Student: The target is a DUF385 domain-containing protein from Actinomycetota.

Target sequence: MAKLIRNGNDLVLSLSFWEKIGALHSSPRTTVASVEKVEFPDELWNSTTLRGVRAPGTGIPYVVLLGTMRGKGYRDFVAIKGREKGVIVTLNSASFARWIFTLKQSRSEVETLLRDTPKG

Starting binder: HNVSVAEVIDILIYLLGKYNEDLSDADKMYIARLLKELSLTPNSDRERIERIVRKIVKYFTDEQMEEFKRRFGNSSLALRLIIELHKEQ

Predicted complex (target, then binder):
Amino acid sequence: MAKLIRNGNDLVLSLSFWEKIGALHSSPRTTVASVEKVEFPDELWNSTTLRGVRAPGTGIPYVVLLGTMRGKGYRDFVAIKGREKGVIVTLNSASFARWIFTLKQSRSEVETLLRDTPKG
Amino acid sequence: HNVSVAEVIDILIYLLGKYNEDLSDADKMYIARLLKELSLTPNSDRERIERIVRKIVKYFTDEQMEEFKRRFGNSSLALRLIIELHKEQ
Repeated sequence: MAKLIRNGNDLVLSLSFWEKIGALHSSPRTTVASVEKVEFPDELWNSTTLRGVRAPGTGIPYVVLLGTMRGKGYRDFVAIKGREKGVIVTLNSASFARWIFTLKQSRSEVETLLRDTPKG
Repeated sequence: HNVSVAEVIDILIYLLGKYNEDLSDADKMYIARLLKELSLTPNSDRERIERIVRKIVKYFTDEQMEEFKRRFGNSSLALRLIIELHKEQ
């Protein structure tokens, strides 16, 4: 399952080997400073969260969605497994507008990781 | 009547991510090459699809496939194909 990790000022959505293949993408990375907002929805499988067209990637409704969701002038990175609680990270980034993934870590772990304080 | 290769690949990626994250690098690369070959296979080429899928489903145990079947059933042609080909093993 995708896991959020922080490396100083760098933020990585760490993908397993099979997740990279399914997503047709390497682990996305950005800076912590680019994080605009973080949300923790109870359900990710809805039209508000999952907008646009999936390309490229892997998807079975309610089971798995890995890859890029594209709309007009934006793309979101998605790494969802099952119908569990999730995380939406909104970014001020040219690469992906949002990272949308299943919450494997505790909410407090993610919040601590995203504070604007360097972690060595 | 044709199974969707894309759906077969989606299911296999799900299963591999769930049950086979700890395979050797050699096994991972072998399976990745099979998935690439499968991605280039037309939906109409049932025999080639089956030949490739048989090689991949060997990486799942009976217990894993029973858990998968219980959770997702056999509602699609792709699900049925994967379950049937594993059962032949």

All structures and binding outcomes here are computed predictions, not measurements.

Does E21Y weaken or strengthen binding to the target?

Tutor: It weakens predicted binding. The binder's Glu21 sits in a loop, just grazing the target's Met1, Ser16 and Trp18. With tyrosine there, the binder cannot be placed reliably on the target, so contacts cannot explain the loss. The starting design remains the current lead.

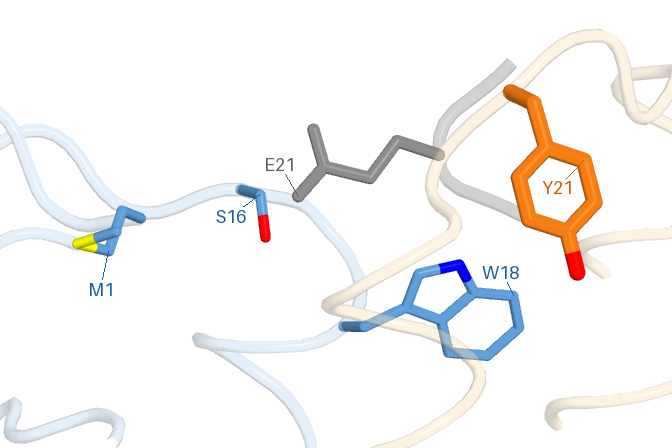
E21Y laid onto the starting design's pose, with the old side chain in gray, the new one in orange, and target Met1, Ser16 and Trp18 in blue. Here and below, any dashes link polar atoms that lie close in one sampled model; some don't hold up in repeat predictions, and the text doesn't count them.

Student: Is the design with I13L a worse binder than the current lead?

Tutor: Yes, it is predicted to bind worse. Ile13, on the binder's first helix, rests against target Ile21 and Gly22. Leucine keeps only Ile21, and binder Asp10 loses touch with target Ile60. Isoleucine and leucine are the same size, which suggests that where the side chain branches matters here.

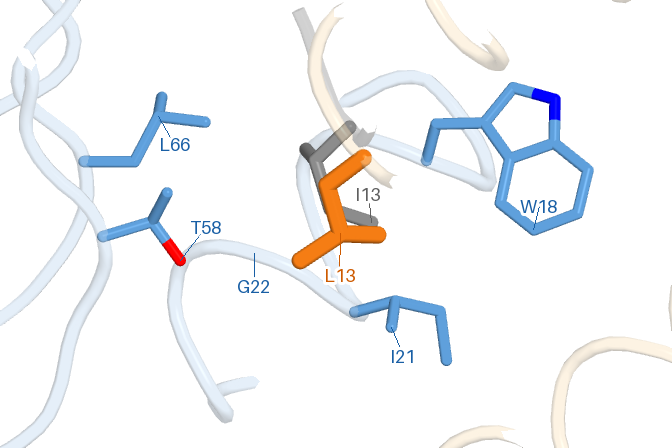
I13L with target Trp18, Ile21, Gly22, Thr58 and Leu66.

Student: True or false: with D10I, the binder no longer binds as well as the current lead.

Tutor: False; predicted binding is about the same. Asp10, on the binder's first helix, lies against target Thr58, Gly59 and Ile60, hydrogen bonding to Thr58 and the Gly59 backbone. Isoleucine gives up those bonds and meets Thr58, Ile60 and Val64, so nonpolar contact may offset the loss. The mutation is not kept.

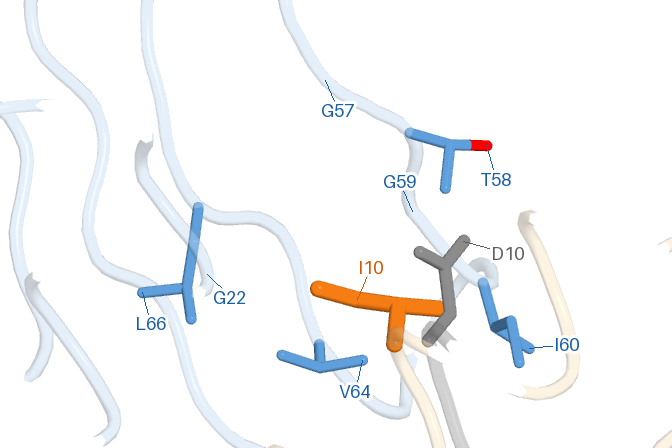
D10I beside target Thr58, Gly59, Ile60 and Val64.

Student: Does I31Y strengthen binding or weaken it?

Tutor: It is expected to weaken it. Ile31, on the binder's second helix, leans on target Trp18. Tyrosine only brushes that ring, and the backbone of binder Asn20 loses its hydrogen bond to it. The larger side chain probably disturbs the fit around the tryptophan.

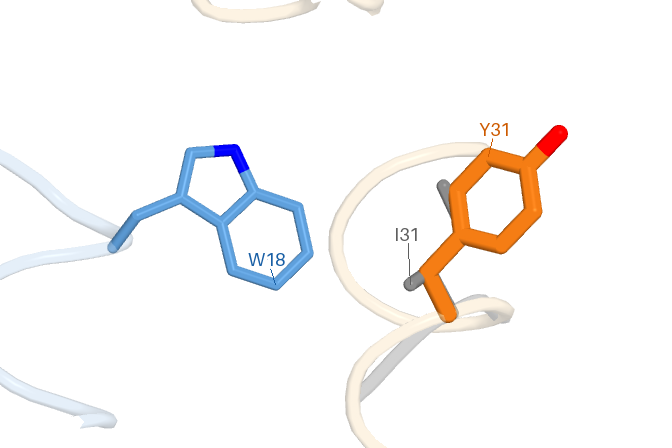
I31Y next to target Trp18.

Student: Is the binder worse than the current lead after L16F?

Tutor: Yes, its modelled binding is worse. Leu16, on the binder's first helix, also touches target Trp18. Phenylalanine keeps that contact, but binder Lys28 loses its own, and binder Asp10 no longer bonds to the target's Gly59 backbone. The ring may nudge its neighbours out of place.

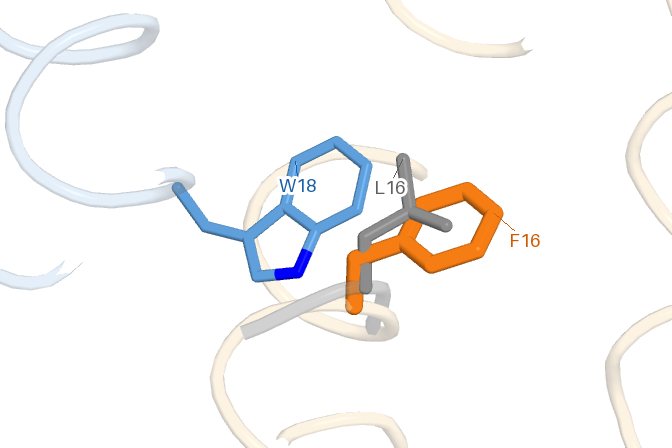
L16F alongside target Trp18.

Student: True or false: I9R leaves the binder behind the current lead.

Tutor: False; it is predicted to bind far better. Ile9, on the binder's first helix, has no consistent target contact, whereas arginine hydrogen bonds to the backbone of target Ile21. Binder Glu21 also gains a hydrogen bond to target Ser16, though binder Ile11 parts from target Ile60. Arginine's length and hydrogen-donating tip plausibly let it reach an available backbone carbonyl. This design becomes the current lead.

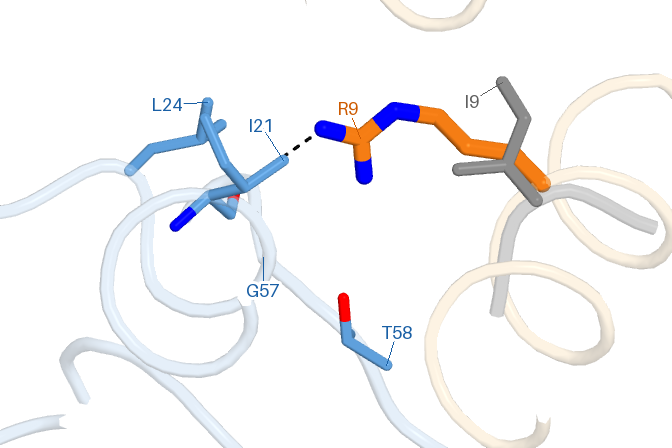
I9R with target Ile21, Leu24, Gly57 and Thr58.

Student: Does adding G17L weaken or strengthen binding?

Tutor: It strengthens computed binding. Gly17, on the binder's first helix, only skims target Trp18 and Lys81. Leucine settles against target Trp18 and Glu19, probably filling space that glycine leaves empty, and it is also generally better suited to a helix. The current lead now carries I9R and G17L.

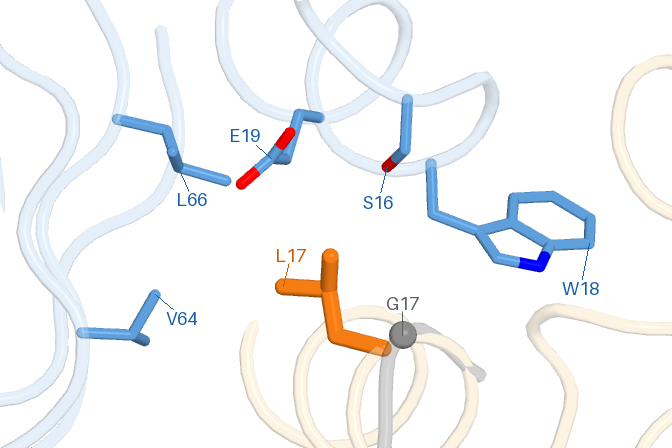
G17L among target Ser16, Trp18, Glu19, Val64 and Leu66.

Student: If D10I is made in this current lead, is the result a worse binder?

Tutor: Yes, it is predicted to be far worse. Here binder Asp10 contacts target Thr58 and Ile60, and isoleucine retains only Ile60. Binder Ile13 trades target Thr58 for Ile21, and binder Leu35 picks up target Trp18. Losing hold of Thr58 may be the cost, since the same mutation keeps that contact in the starting design and is neutral there. A mutation's effect can depend on the sequence around it.

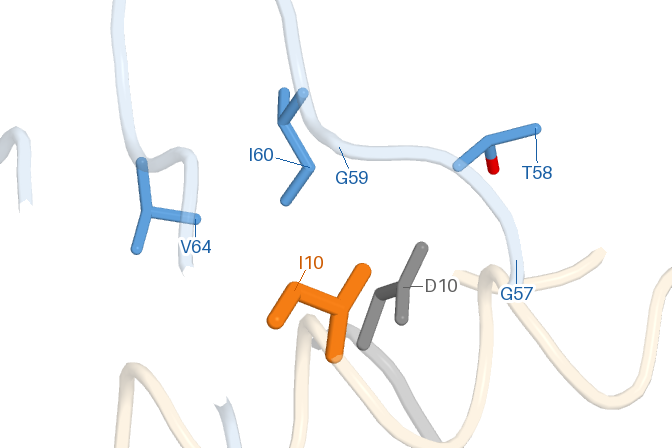
D10I with target Gly57, Thr58, Gly59, Ile60 and Val64.

Student: True or false: with L40Q, the binder binds less well than the current lead.

Tutor: False; it is expected to bind about as well. Neither leucine nor glutamine at this spot on the binder's second helix makes a lasting target contact, which likely explains the tolerance. The current lead keeps Leu40.

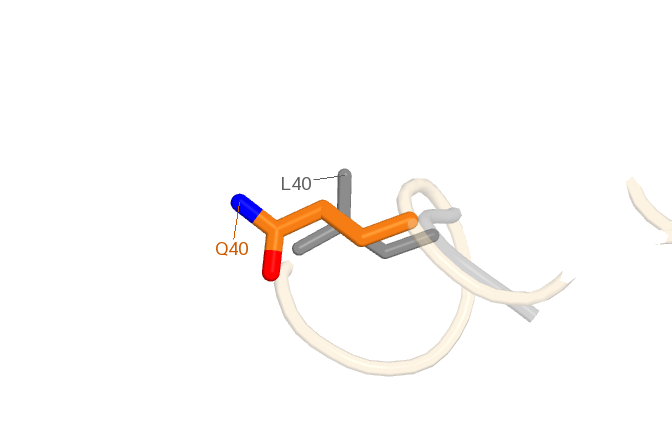
L40Q, with no target residue close enough to be drawn.

Student: Is binding weaker or stronger with L16I?

Tutor: Weaker, in the prediction. Isoleucine meets target Trp18 as leucine does, but binder Leu17 loses target Glu19, and the backbone hydrogen bond from binder Asn20 to Trp18 disappears. Branching closer to the backbone may shift how this end of the first helix sits.

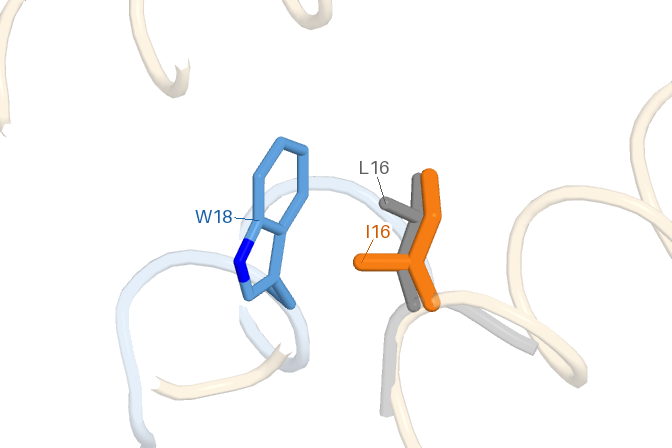
L16I beside target Trp18.

Student: Does L17W make a worse binder than the current lead?

Tutor: Yes, modelled binding is worse. Tryptophan keeps leucine's contacts with target Trp18 and Glu19, adds a hydrogen bond to Glu19, and reaches target Val64, Leu66, Ile80 and Lys81. Meanwhile binder Ile13 swaps target Thr58 for Ile21. The added contacts do not explain the decline, though the bulky ring might displace the helix. Touching more of the target need not mean fitting it better.

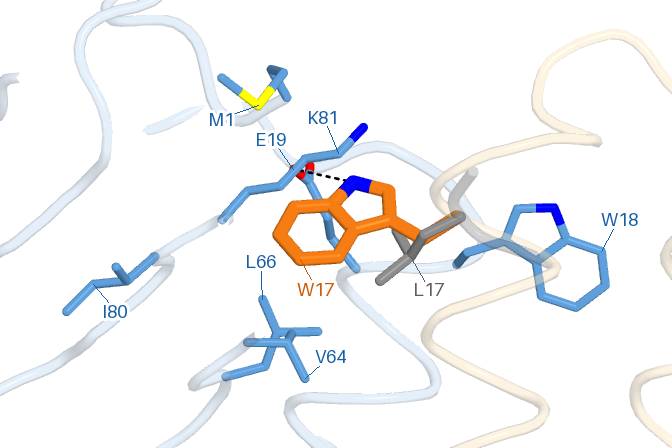
L17W with target Trp18, Glu19, Val64, Leu66, Ile80 and Lys81.

Student: True or false: with I13A, the binder no longer matches the current lead.

Tutor: True; it is predicted to bind far less well. Binder Ile13 fits against target Gly22 and Thr58, while alanine scarcely reaches Thr58. Binder Arg9 gains a hydrogen bond to Thr58, and binder Asp10 a salt bridge to target Arg54, but these apparently cannot replace the lost nonpolar packing.

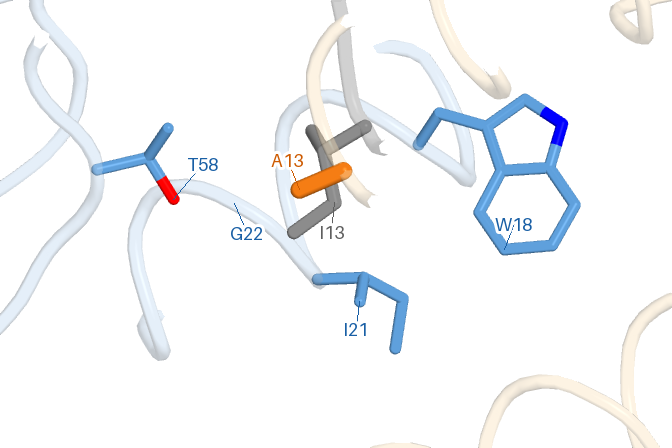
I13A near target Trp18, Ile21, Gly22 and Thr58.

Student: Does L79A weaken or strengthen binding?

Tutor: Neither; computed binding holds steady. Leu79 lies on the binder's fifth helix and has no regular contact with the target, nor does alanine, so trimming it seems to leave the interface alone. The mutation is not carried forward.

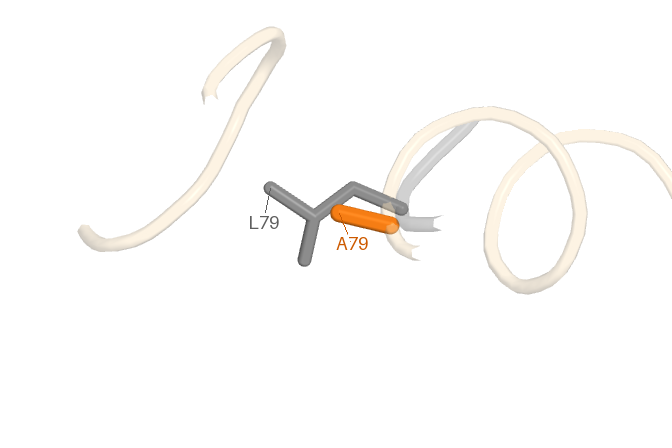
L79A, with no target residue near enough to show.

Student: Is the binder worse after K18Y than the current lead is?

Tutor: Yes, it is expected to bind worse. Lys18, on the binder's first helix, makes only glancing contact with target Lys81. Tyrosine lies against that lysine, but binder Asn20 loses its backbone hydrogen bond to target Trp18. That bond is also missing with I31Y and L16I, which suggests it marks a well-seated binder.

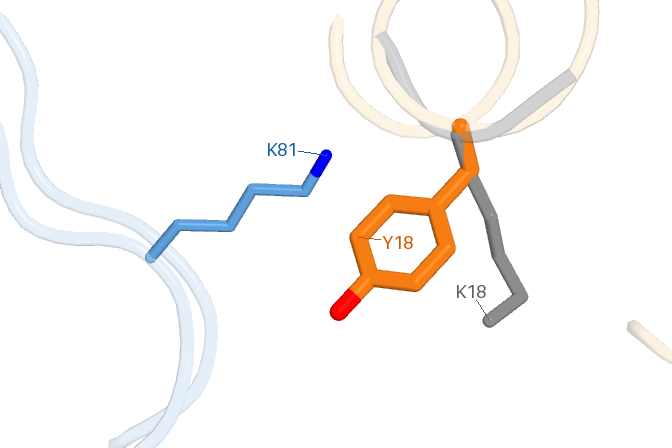
K18Y next to target Lys81.

Student: True or false: D10S binds less well than the current lead.

Tutor: False; predicted binding is about equal. Binder Asp10 touches target Thr58 and Ile60. Serine keeps Ile60 and hydrogen bonds to the target's Gly59 backbone, while binder Arg9 gains a bond to the backbone of target Gly57. A small polar residue seems able to compensate in a way isoleucine cannot in this background. The current lead keeps Asp10.

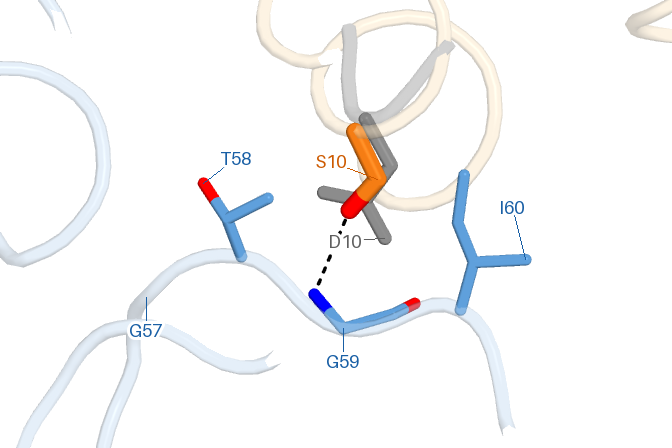
D10S beside target Gly57, Thr58, Gly59 and Ile60.

Student: Does L16G strengthen or weaken binding?

Tutor: It weakens modelled binding. Glycine leaves little of leucine's contact with target Trp18. Binder Lys28 also loses Trp18, and binder Met29 loses target Phe17. New contacts from binder Ile13 to target Trp18 and Ile21, and from binder Leu23 to Phe17, do not make up the difference. With phenylalanine and isoleucine also worse, leucine's particular shape appears to matter.

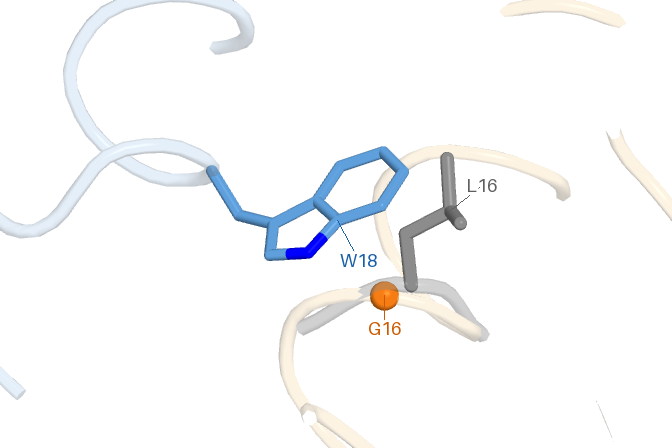
L16G with target Trp18.

Student: Is the F72V design a worse binder than the current lead?

Tutor: Yes, it is predicted to bind worse. Phe72 reaches from the binder's fourth helix to target Val63, on a strand. Valine hardly makes contact, probably because it is too short to span the gap.

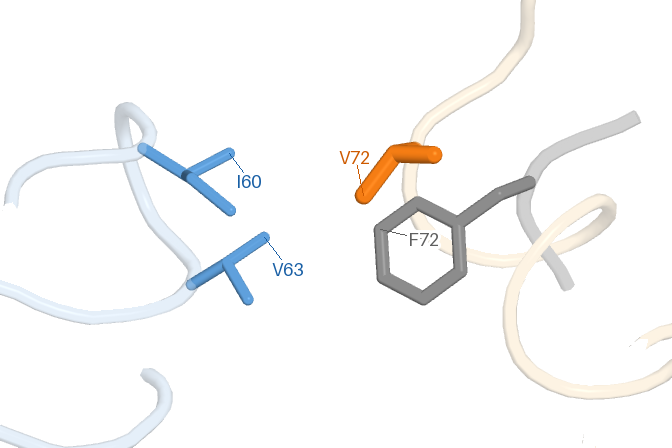
F72V near target Ile60 and Val63.

Student: Which design ranks best overall?

Tutor: The one carrying I9R and G17L. It is predicted to bind far better than the starting design, and its interface is modelled with confidence.

Its sequence is: HNVSVAEVRDILIYLLLKYNEDLSDADKMYIARLLKELSLTPNSDRERIERIVRKIVKYFTDEQMEEFKRRFGNSSLALRLIIELHKEQ

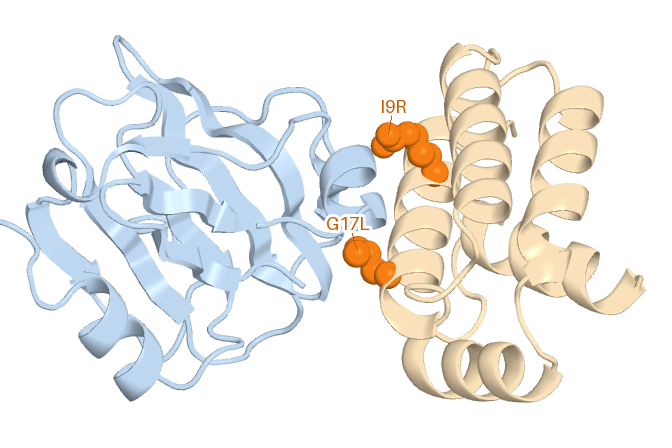
The whole final complex, with the target in pale blue, the binder in pale orange, and the I9R and G17L side chains as orange spheres.

Student: What does this target want from a binder?

Tutor: The predictions favor a close, largely nonpolar fit around the target's helical Phe17 and Trp18. The binder's Leu16, Leu17, Lys28 and Ile31 surround Trp18, and its Asn20 backbone hydrogen bonds to it, while its Lys28, Met29 and Ala32 cover Phe17. Leucine is the best residue tried at both binder positions 16 and 17.

Along the binder's first helix, they favor arginine at position 9 to reach the backbone of target Ile21, a small polar residue such as aspartate or serine at 10, and isoleucine at 13 against target Gly22 and Thr58. The binder's aromatic Tyr14 and Phe72 meet the target strand at Val63, although no design tests Tyr14. Binder positions 40 and 79, which lack steady target contacts, tolerate the mutations tried.

The predictions argue against shrinking binder positions 13, 16 or 72, changing the branching at 13 or 16, and putting isoleucine at 10 once Arg9 and Leu17 are present. They also disfavor the aromatic replacements tried at 16, 17, 18, 21 and 31. Around the target's Trp18, they favor a matching shape over extra bulk.